The target is a bacterial CBS domain-containing protein.

Target sequence: MKVSEFLASNQPKIVTCRRADTLQAAASLLYSNRIGAMPVVDSSGRLIGVLSERDIVSALSQRPHELMKLRVRDVMSAPPVTCQAEQEMHDAMRIMLNHKFRHLPVVDTDGRLRGMLSIRDCLAMQLKDKELEANVLRDSFIAARFS

Starting minibinder sequence: MSKEEKNKKDAEALIKTFKKYPDGPDLAVIIFGVFVVASNMDPEARKIFLEEVRKEIKKYLKKNS

A model of the two together, with the target as the first chain:
């Protein structure tokens, strides 16, 4: 399955922030949307970084007394590690696992944001596919037995 | 209860929650709570609160490094 196909099937509107947003506003977005990370985009929709809960935790550890003045640009991971929309899902999952990333932005050839992968959603999709396969086999067995 | 008493009680509850569940499934709630509590404090109380939060975070990072 291609990354583009996975994103098209179940990806709602992407929650993003801007580099000049306060860290407080960004934290509010993470909380209200129940997400652990979000892309940072510029005015043209280009991906310029990623802000995660881990980035905010690191800022709390290193710069606690500046916390209320920090902006997304001060804390975000940049340059972002990305994948292309035309890559295979297993390649994207390998990148996340090897780098211990919980989230991976998806970009097009122009660097514009197309989506955001989470390792949790990818694993849940794989478990669902295995469950669907098992259910089809069970239903086929039942139909054969009672026909 | 005064605003200052409520803020102190909320700060104490947040720190207690973080100590108990630093890897809880909703880290975003803890982070957002820190910003809410801190925003309602005067500068001196905020400094003390954020230093306490920093100590708990350093324990978490050391344990999970």
């Amino acid at each position: 399955m291609k990354v583009s196909e996975f994103l098209a099937s179940n990806q709602p509107k992407i929650v993003t922030c801007r580099r000049a947003d306060t860290l407080q506003a960004a934290a509010s977005l993470l909380y209200s949307n129940r997400i652990g990370a979000m892309p940072v985009v510029d005015s043209s929709g280009r991906l310029i970084g990623v802000l995660s809960e881990r980035d905010i935790v690191s800022a709390l550890s290193q710069r606690p007394h500046e916390l209320m003045k920090l902006r997304v640009r001060d804390v975000m991971s940049a340059p972002p590690v990305t994948c292309q929309a035309e890559q295979e899902m297993h390649d994207a999952m390998r990148i996340m696992l090897n780098h211990k990333f919980r989230h991976l932005p998806v970009v097009d050839t122009d660097g514009r944001l197309r989506g955001m992968l989470s390792i949790r959603d990818c694993l849940a999709m794989q478990l669902k596919d295995k469950e669907l396969e098992a259910n089809v086999l069970r239903d086929s067995f039942i139909a054969a037995r009672f026909s | 209860m005064s605003k200052e008493e409520k803020n102190k009680k909320d700060a104490e509850a947040l720190i207690k929650t973080f100590k108990k569940y630093p890897d809880g499934p909703d880290l975003a709630v803890i982070i957002f709570g820190v910003f809410v509590v801190a925003s309602n404090m005067d500068p001196e109380a905020r400094k003390i609160f954020l230093e306490e939060v920093r100590k708990e975070i350093k324990k978490y990072l050391k344990k999970n490094s």

Every structure described here, and every gain, loss or tie in binding, is computed rather than measured.

## Step 1

What does L27Q/L50V/E51T do to the starting design?

Prediction: The variant is a much poorer predicted binder, so the starting design remains the incumbent, the best so far. Originally, binder L27 rests against target E53 and binder L50 against target P64, while binder E51 hydrogen-bonds to target H65. The variant cannot be placed reliably on the target, so its contacts are unknown, and no single substitution can be blamed.

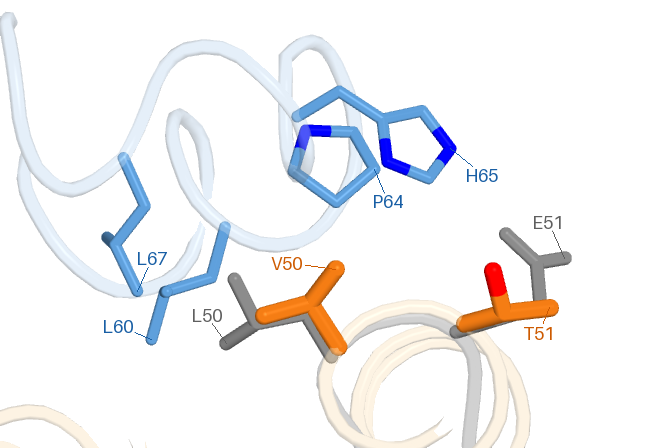
L50V and E51T near target P64 and H65, with old side chains in gray, new ones in orange and target residues in blue. Only one of the repeated predictions is pictured each time, with dashes for its possible hydrogen bonds; the text follows the consensus of the predictions, so the two can differ.

## Step 2

How does the binder fare with A28I/I31S/R46E?

Prediction: It is predicted to bind far worse, with no dependable docked arrangement. In the incumbent, the backbone of A28 hydrogen-bonds to target E53, I31 lies against target E53, I56 and V57, and R46 meets target M68. Crowding at 28, loss of nonpolar surface at 31 and charge reversal at 46 could each contribute.

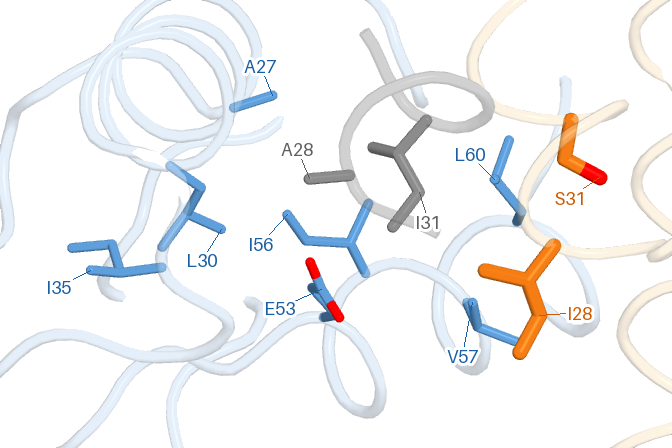
A28I and I31S, laid onto the earlier design's pose, beside target E53, I56 and V57.

## Step 3

What follows from P25G/F32H/A45L?

Prediction: This is a poorer predicted binder. Histidine at binder position 32 touches target S28 and Y31, just as phenylalanine does, and positions 25 and 45 have no steady contact before or after. Elsewhere, binder E51 loses its hydrogen bond to target H65, but the contacts at the substituted sites do not explain the decline.

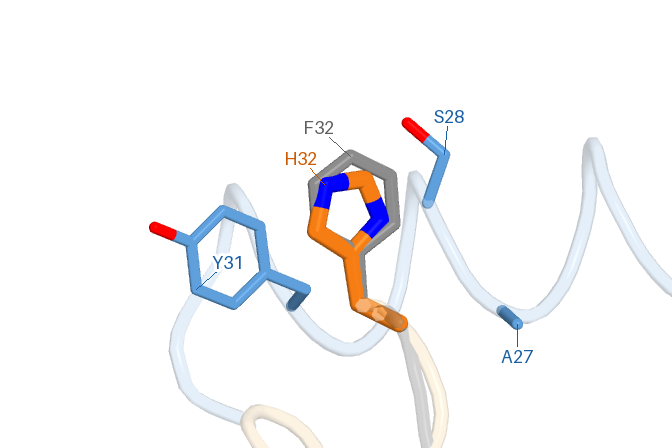
F32H beside target A27, S28 and Y31.

## Step 4

Does V34I/F35T/K58H help or hurt?

Prediction: The variant is predicted to bind much worse and finds no reliable position. The incumbent's V34 and K58 only graze the target, whereas its F35, on helix 2, nestles among target L23, Q24, A27, L67 and M68. A small, polar threonine probably cannot fill this largely nonpolar pocket, though that substitution is not tested alone.

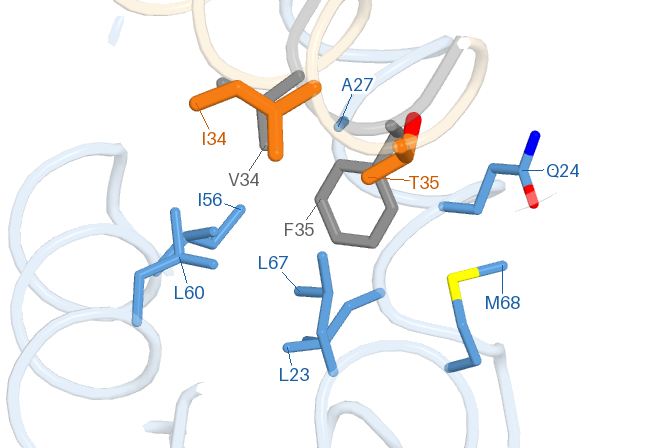
F35T and V34I among target L23, Q24, A27, L60, L67 and M68.

## Step 5

What is the effect of A28G/F32H/R54S?

Prediction: The result is a better predicted binder and becomes the incumbent. On binder helix 3, S54 keeps arginine's contacts with target S61 and P64 and adds a hydrogen bond to the S61 backbone. Binder G28 retains the backbone bond to target E53, and H32 touches target Y31 but no longer S28.

Elsewhere, binder A38 gains contact with target M68 and binder K58 with target S61, while binder V29 eases off target Y31. Smaller side chains may let the helices settle closer, although the credit cannot be divided.

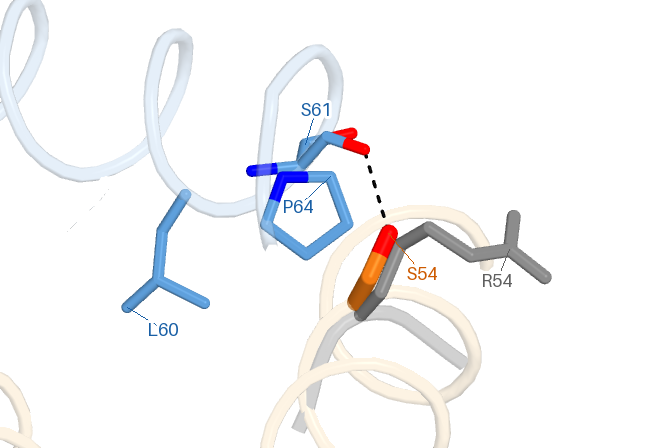
R54S beside target L60, S61 and P64.

## Step 6

Where does S39R/E51Y/I57E lead?

Prediction: It gives a far poorer predicted binder, with no trustworthy placement. Beforehand, binder S39 skims target Q24 and M68, E51 hydrogen-bonds to target H65, and I57 leans on target L60 and S61. Putting a charge against the target's leucine may be costly, as may the added bulk at 39 and 51.

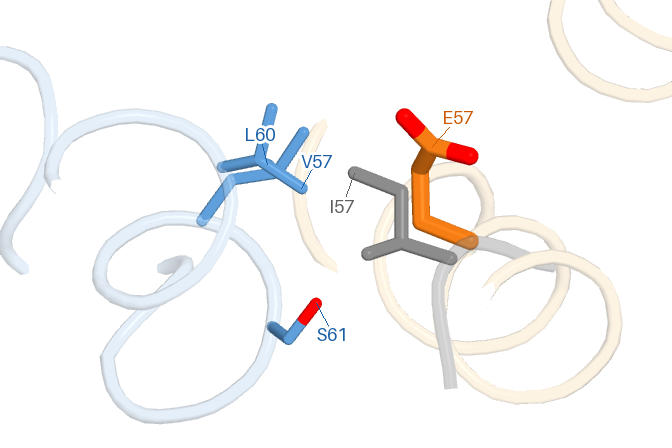
I57E near target V57, L60 and S61.

## Step 7

How does I31L/H32F/E51T compare with the incumbent?

Prediction: It is predicted to bind worse. Binder L31 keeps isoleucine's partners, F32 regains target S28, and T51 preserves the hydrogen bond to target H65 without glutamate's packing. Binder V29 and F35 gain contact with target Y31 and I56 respectively, while S54 stops packing against target S61. These mixed changes offer no clear cause.

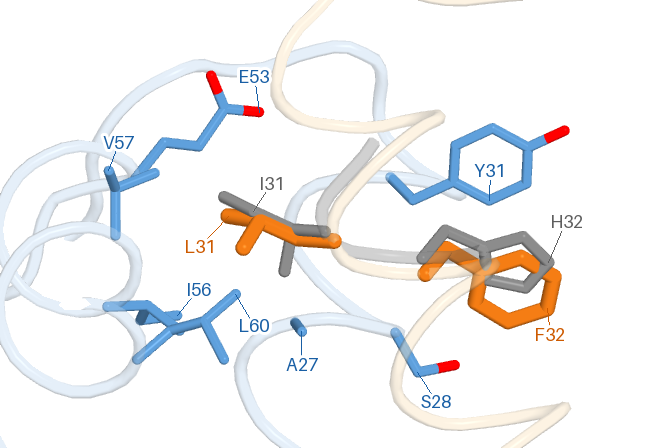
I31L and H32F with target S28, Y31, E53, I56 and V57.

## Step 8

What happens with L27M/V53S/L61I?

Prediction: A poorer predicted binder results. Binder M27 keeps leucine's contact with target V57 but loses E53, S53 still touches target L60, and I61 reaches target V57. Binder S54 gains a bond to the target L60 backbone, yet both it and I57 lose packing against target S61, and binder L50 leaves target L67. A looser fit along helix 3 may outweigh the gains.

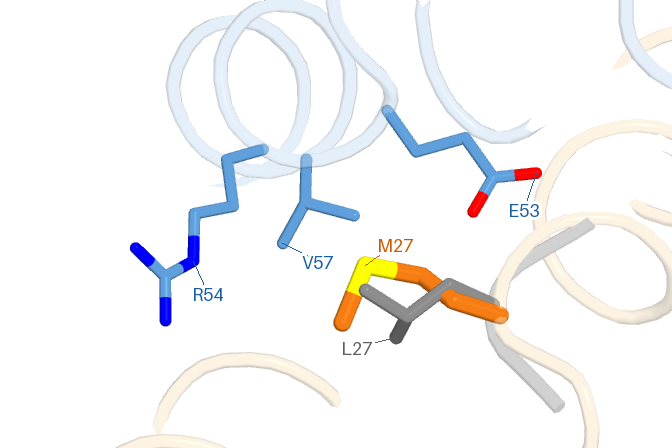
L27M beside target E53, R54 and V57.

## Step 9

What does F18I/V29S/E51T bring?

Prediction: This variant is predicted to bind better, and all three substitutions carry forward. Binder position 18 makes no steady contact, position 29 still only brushes target Y31, and T51 keeps the hydrogen bond to target H65 while giving up packing there. The contacts do not account for the gain. E51T also appears in the unsuccessful steps 1 and 7, a reminder that a combination's outcome is no verdict on each member.

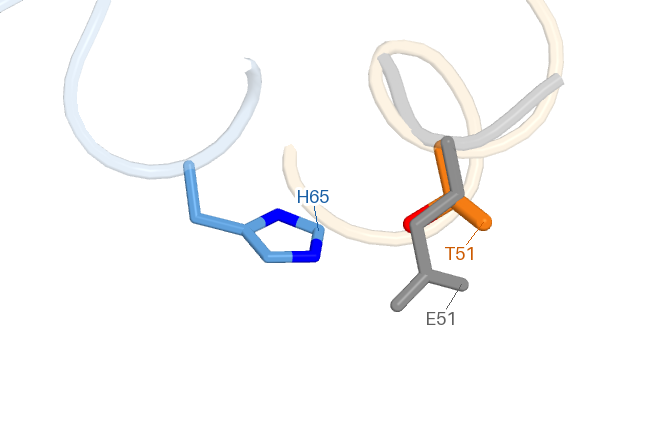
E51T beside target H65.

## Step 10

How does the design respond to F35I/I57L/K58R?

Prediction: It is predicted to bind worse. Of the pocket around binder F35, isoleucine reaches only target Q24. Binder L57 shifts from target S61 to V57 and L60, and R58 hydrogen-bonds to the target S61 backbone. The vacated pocket is the likeliest cause: isoleucine is nonpolar but lacks the ring's reach.

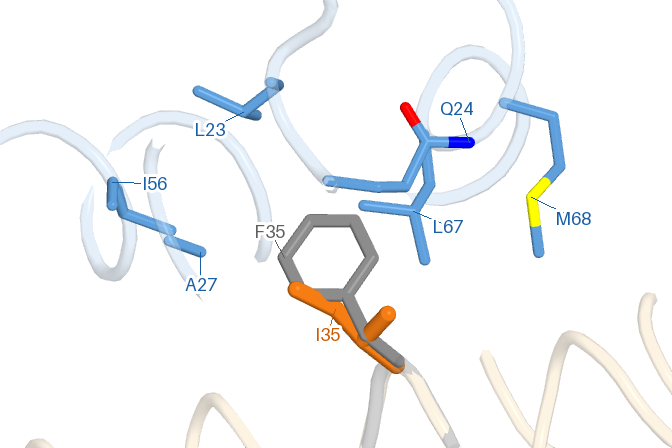
F35I among target L23, Q24, A27, L67 and M68.

## Step 11

What comes of L27F/I31S/K58R?

Prediction: The variant is a poorer predicted binder. Binder F27 touches target V57 as leucine does, and R58 again bonds to the target S61 backbone. Serine at 31, however, gives up isoleucine's close fit against target E53, I56 and V57. This patch probably needs a larger nonpolar side chain, in keeping with step 2.

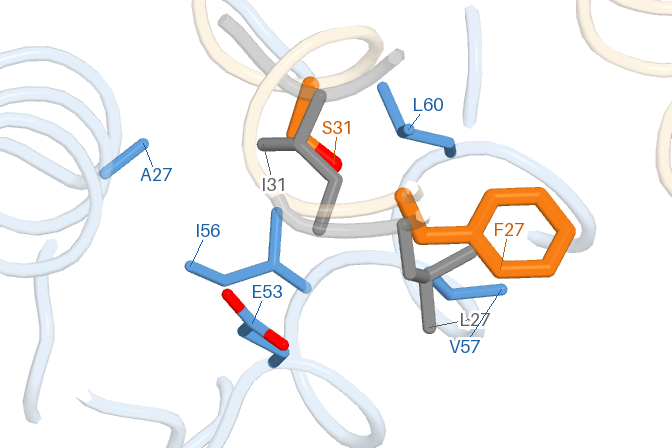
I31S and L27F near target E53, I56 and V57.

## Step 12

Does M41F/L50V/K58R hurt or help?

Prediction: It yields a better predicted binder, the new incumbent. Binder V50 stays on target P64 and trades L67 for H65. Binder R58 keeps lysine's packing against target S61 and adds a hydrogen bond to its backbone, a role suited to arginine's long, hydrogen-donating side chain. Binder R46 also gains contact with target M68, while loop position 41 has no steady contact either way. Helix 3 may sit more snugly, but no substitution is isolated.

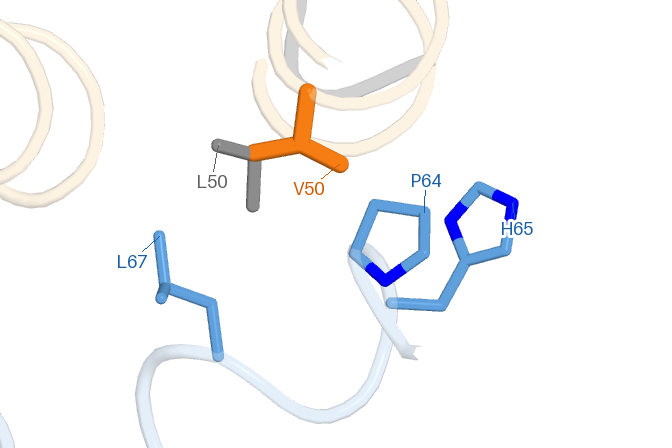
L50V beside target P64, H65 and L67.

## Step 13

What does S29P/S54V/I57S change?

Prediction: The design is predicted to bind far worse. Binder V54 lacks a hydroxyl and loses serine's hydrogen bonds to the backbone of target L60 and S61. Binder S57 scarcely reaches target L60, where isoleucine sits closely, and T51 loses its bond to target H65. Binder P29 does press on target Y31, but proline may strain helix 2 while helix 3 loses its grip.

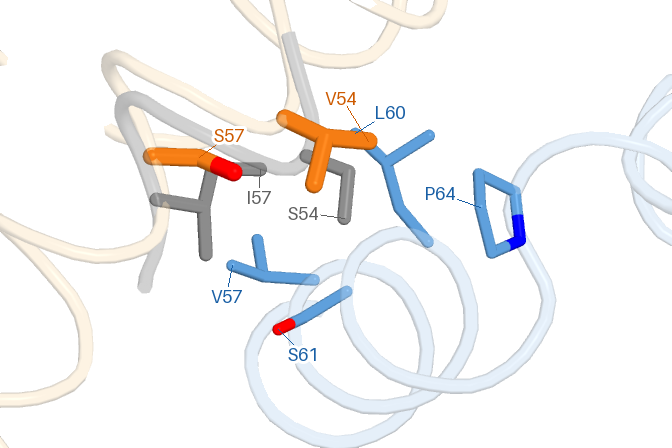
S54V and I57S with target V57, L60, S61 and P64.

## Step 14

How does T17A/I31L/V50A turn out?

Prediction: It is predicted to bind about as well, and the incumbent stays. Binder L31 covers target E53, I56 and V57 as isoleucine does, A50 keeps target P64 but drops H65, and position 17 has no steady contact. Leucine at 31 and a smaller residue at 50 both seem tolerable here.

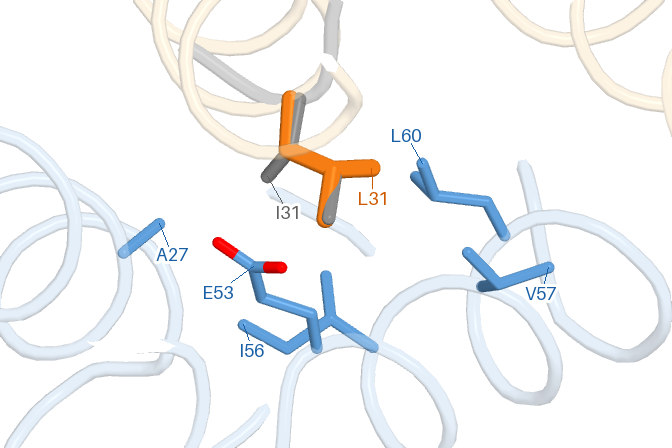
I31L against target E53, I56 and V57.

## Step 15

What should we expect from V50I/T51N/R58D?

Prediction: This is a poorer predicted binder. Binder I50 keeps target P64 and swaps H65 for L67, while N51 loses threonine's hydrogen bond to target H65. Binder D58 bonds to target S61, but without arginine's backbone bond or packing. A weaker hold on target H65 and S61 plausibly explains the result.

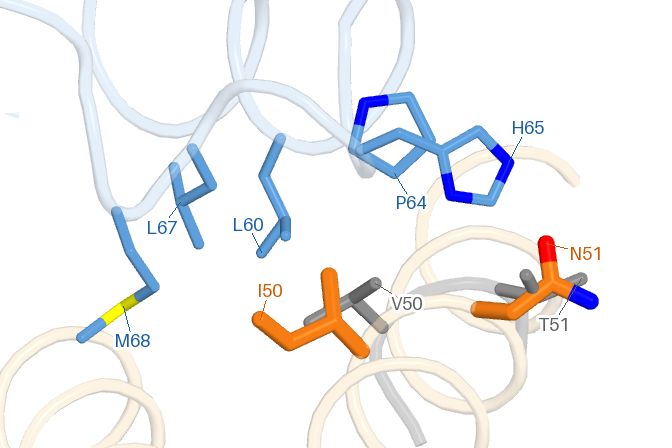
V50I and T51N near target P64, H65 and L67.

## Step 16

How does the binder take G28L/F35P/S54T?

Prediction: It is predicted to bind much worse, and no credible complex emerges. In the incumbent, G28 lies near target Y31 and E53, F35 fills its pocket, and S54 bonds to the target backbone. Proline removes the aromatic ring and may distort helix 2, while leucine and threonine could crowd close approaches.

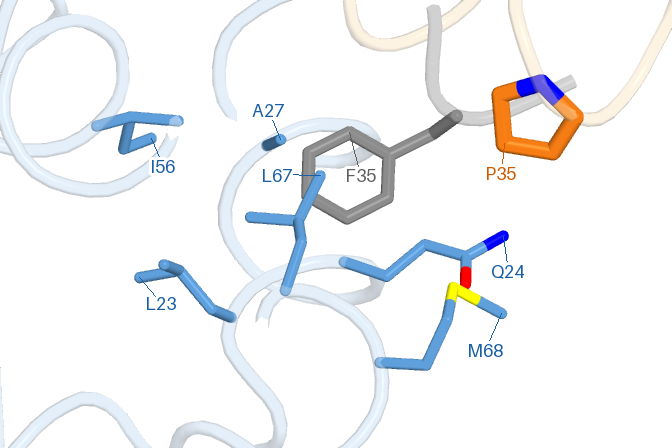
F35P amid target L23, Q24, A27, L67 and M68.

## Step 17

What is the outcome of S29W/F35Y/S39G?

Prediction: The variant is predicted to bind worse. Binder Y35 keeps most of phenylalanine's contacts and hydrogen-bonds to the target L67 backbone, but loses target L23. Binder W29 settles against target Y31, and G39 loses serine's faint touch on target Q24. The pocket may disfavor a buried hydroxyl, or glycine may loosen the helix.

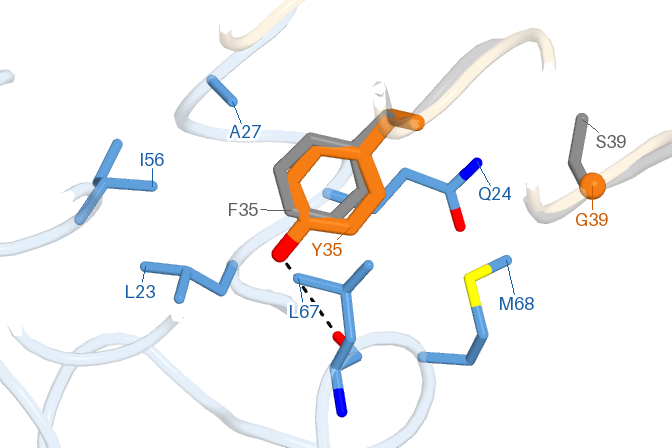
F35Y and S39G with target L23, Q24, L67 and M68.

## Step 18

Where does F35I/S39Q/L61Q leave the design?

Prediction: It is a much poorer predicted binder. From previously marginal positions, binder Q39 now rests on target M68 and Q61 hydrogen-bonds to target S61. Yet binder I35 again touches only target Q24, suggesting that added contacts at the edges cannot replace a filled pocket.

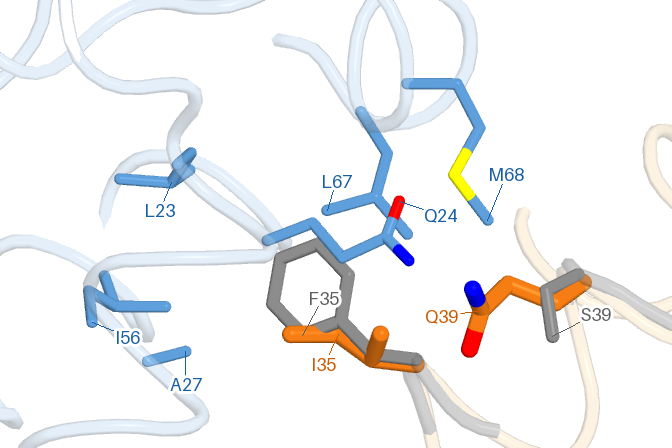
F35I and S39Q near target L23, Q24, A27, L67 and M68.

## What the target favors

The best design comes from step 12 and is a far better predicted binder than the start. It carries F18I/A28G/V29S/F32H/M41F/L50V/E51T/R54S/K58R.

Final sequence: MSKEEKNKKDAEALIKTIKKYPDGPDLGSIIHGVFVVASNFDPEARKIFVTEVSKEIRKYLKKNS

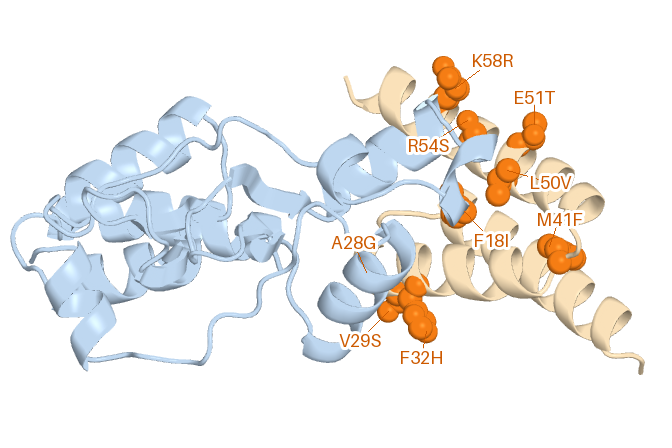
The final complex, with the target in pale blue, the binder in pale orange and side chains that differ from the start as orange spheres.

On binder helix 2, the predictions favor phenylalanine at 35, filling the pocket of target L23, Q24, A27, L67 and M68, and isoleucine or leucine at 31, covering target E53, I56 and V57. Binder L27 extends that patch, and H32 rests on target Y31.

On helix 3, they favor hydrogen bonds mixed with nonpolar packing. Serine at 54 and arginine at 58 bond to the target backbone around S61, and threonine at 51 bonds to target H65. A compact nonpolar residue at 50 meets target P64, and isoleucine at 57 covers target L60 and S61. Binder R46 and K47 add contacts with target M68 and H65.

The predictions disfavor variants that replace F35, put polar residues at 31 or 57, place a bulky residue at 28, or give up the hydrogen bonds at 51 and 54. Because every step combines substitutions, each of these preferences is an inference.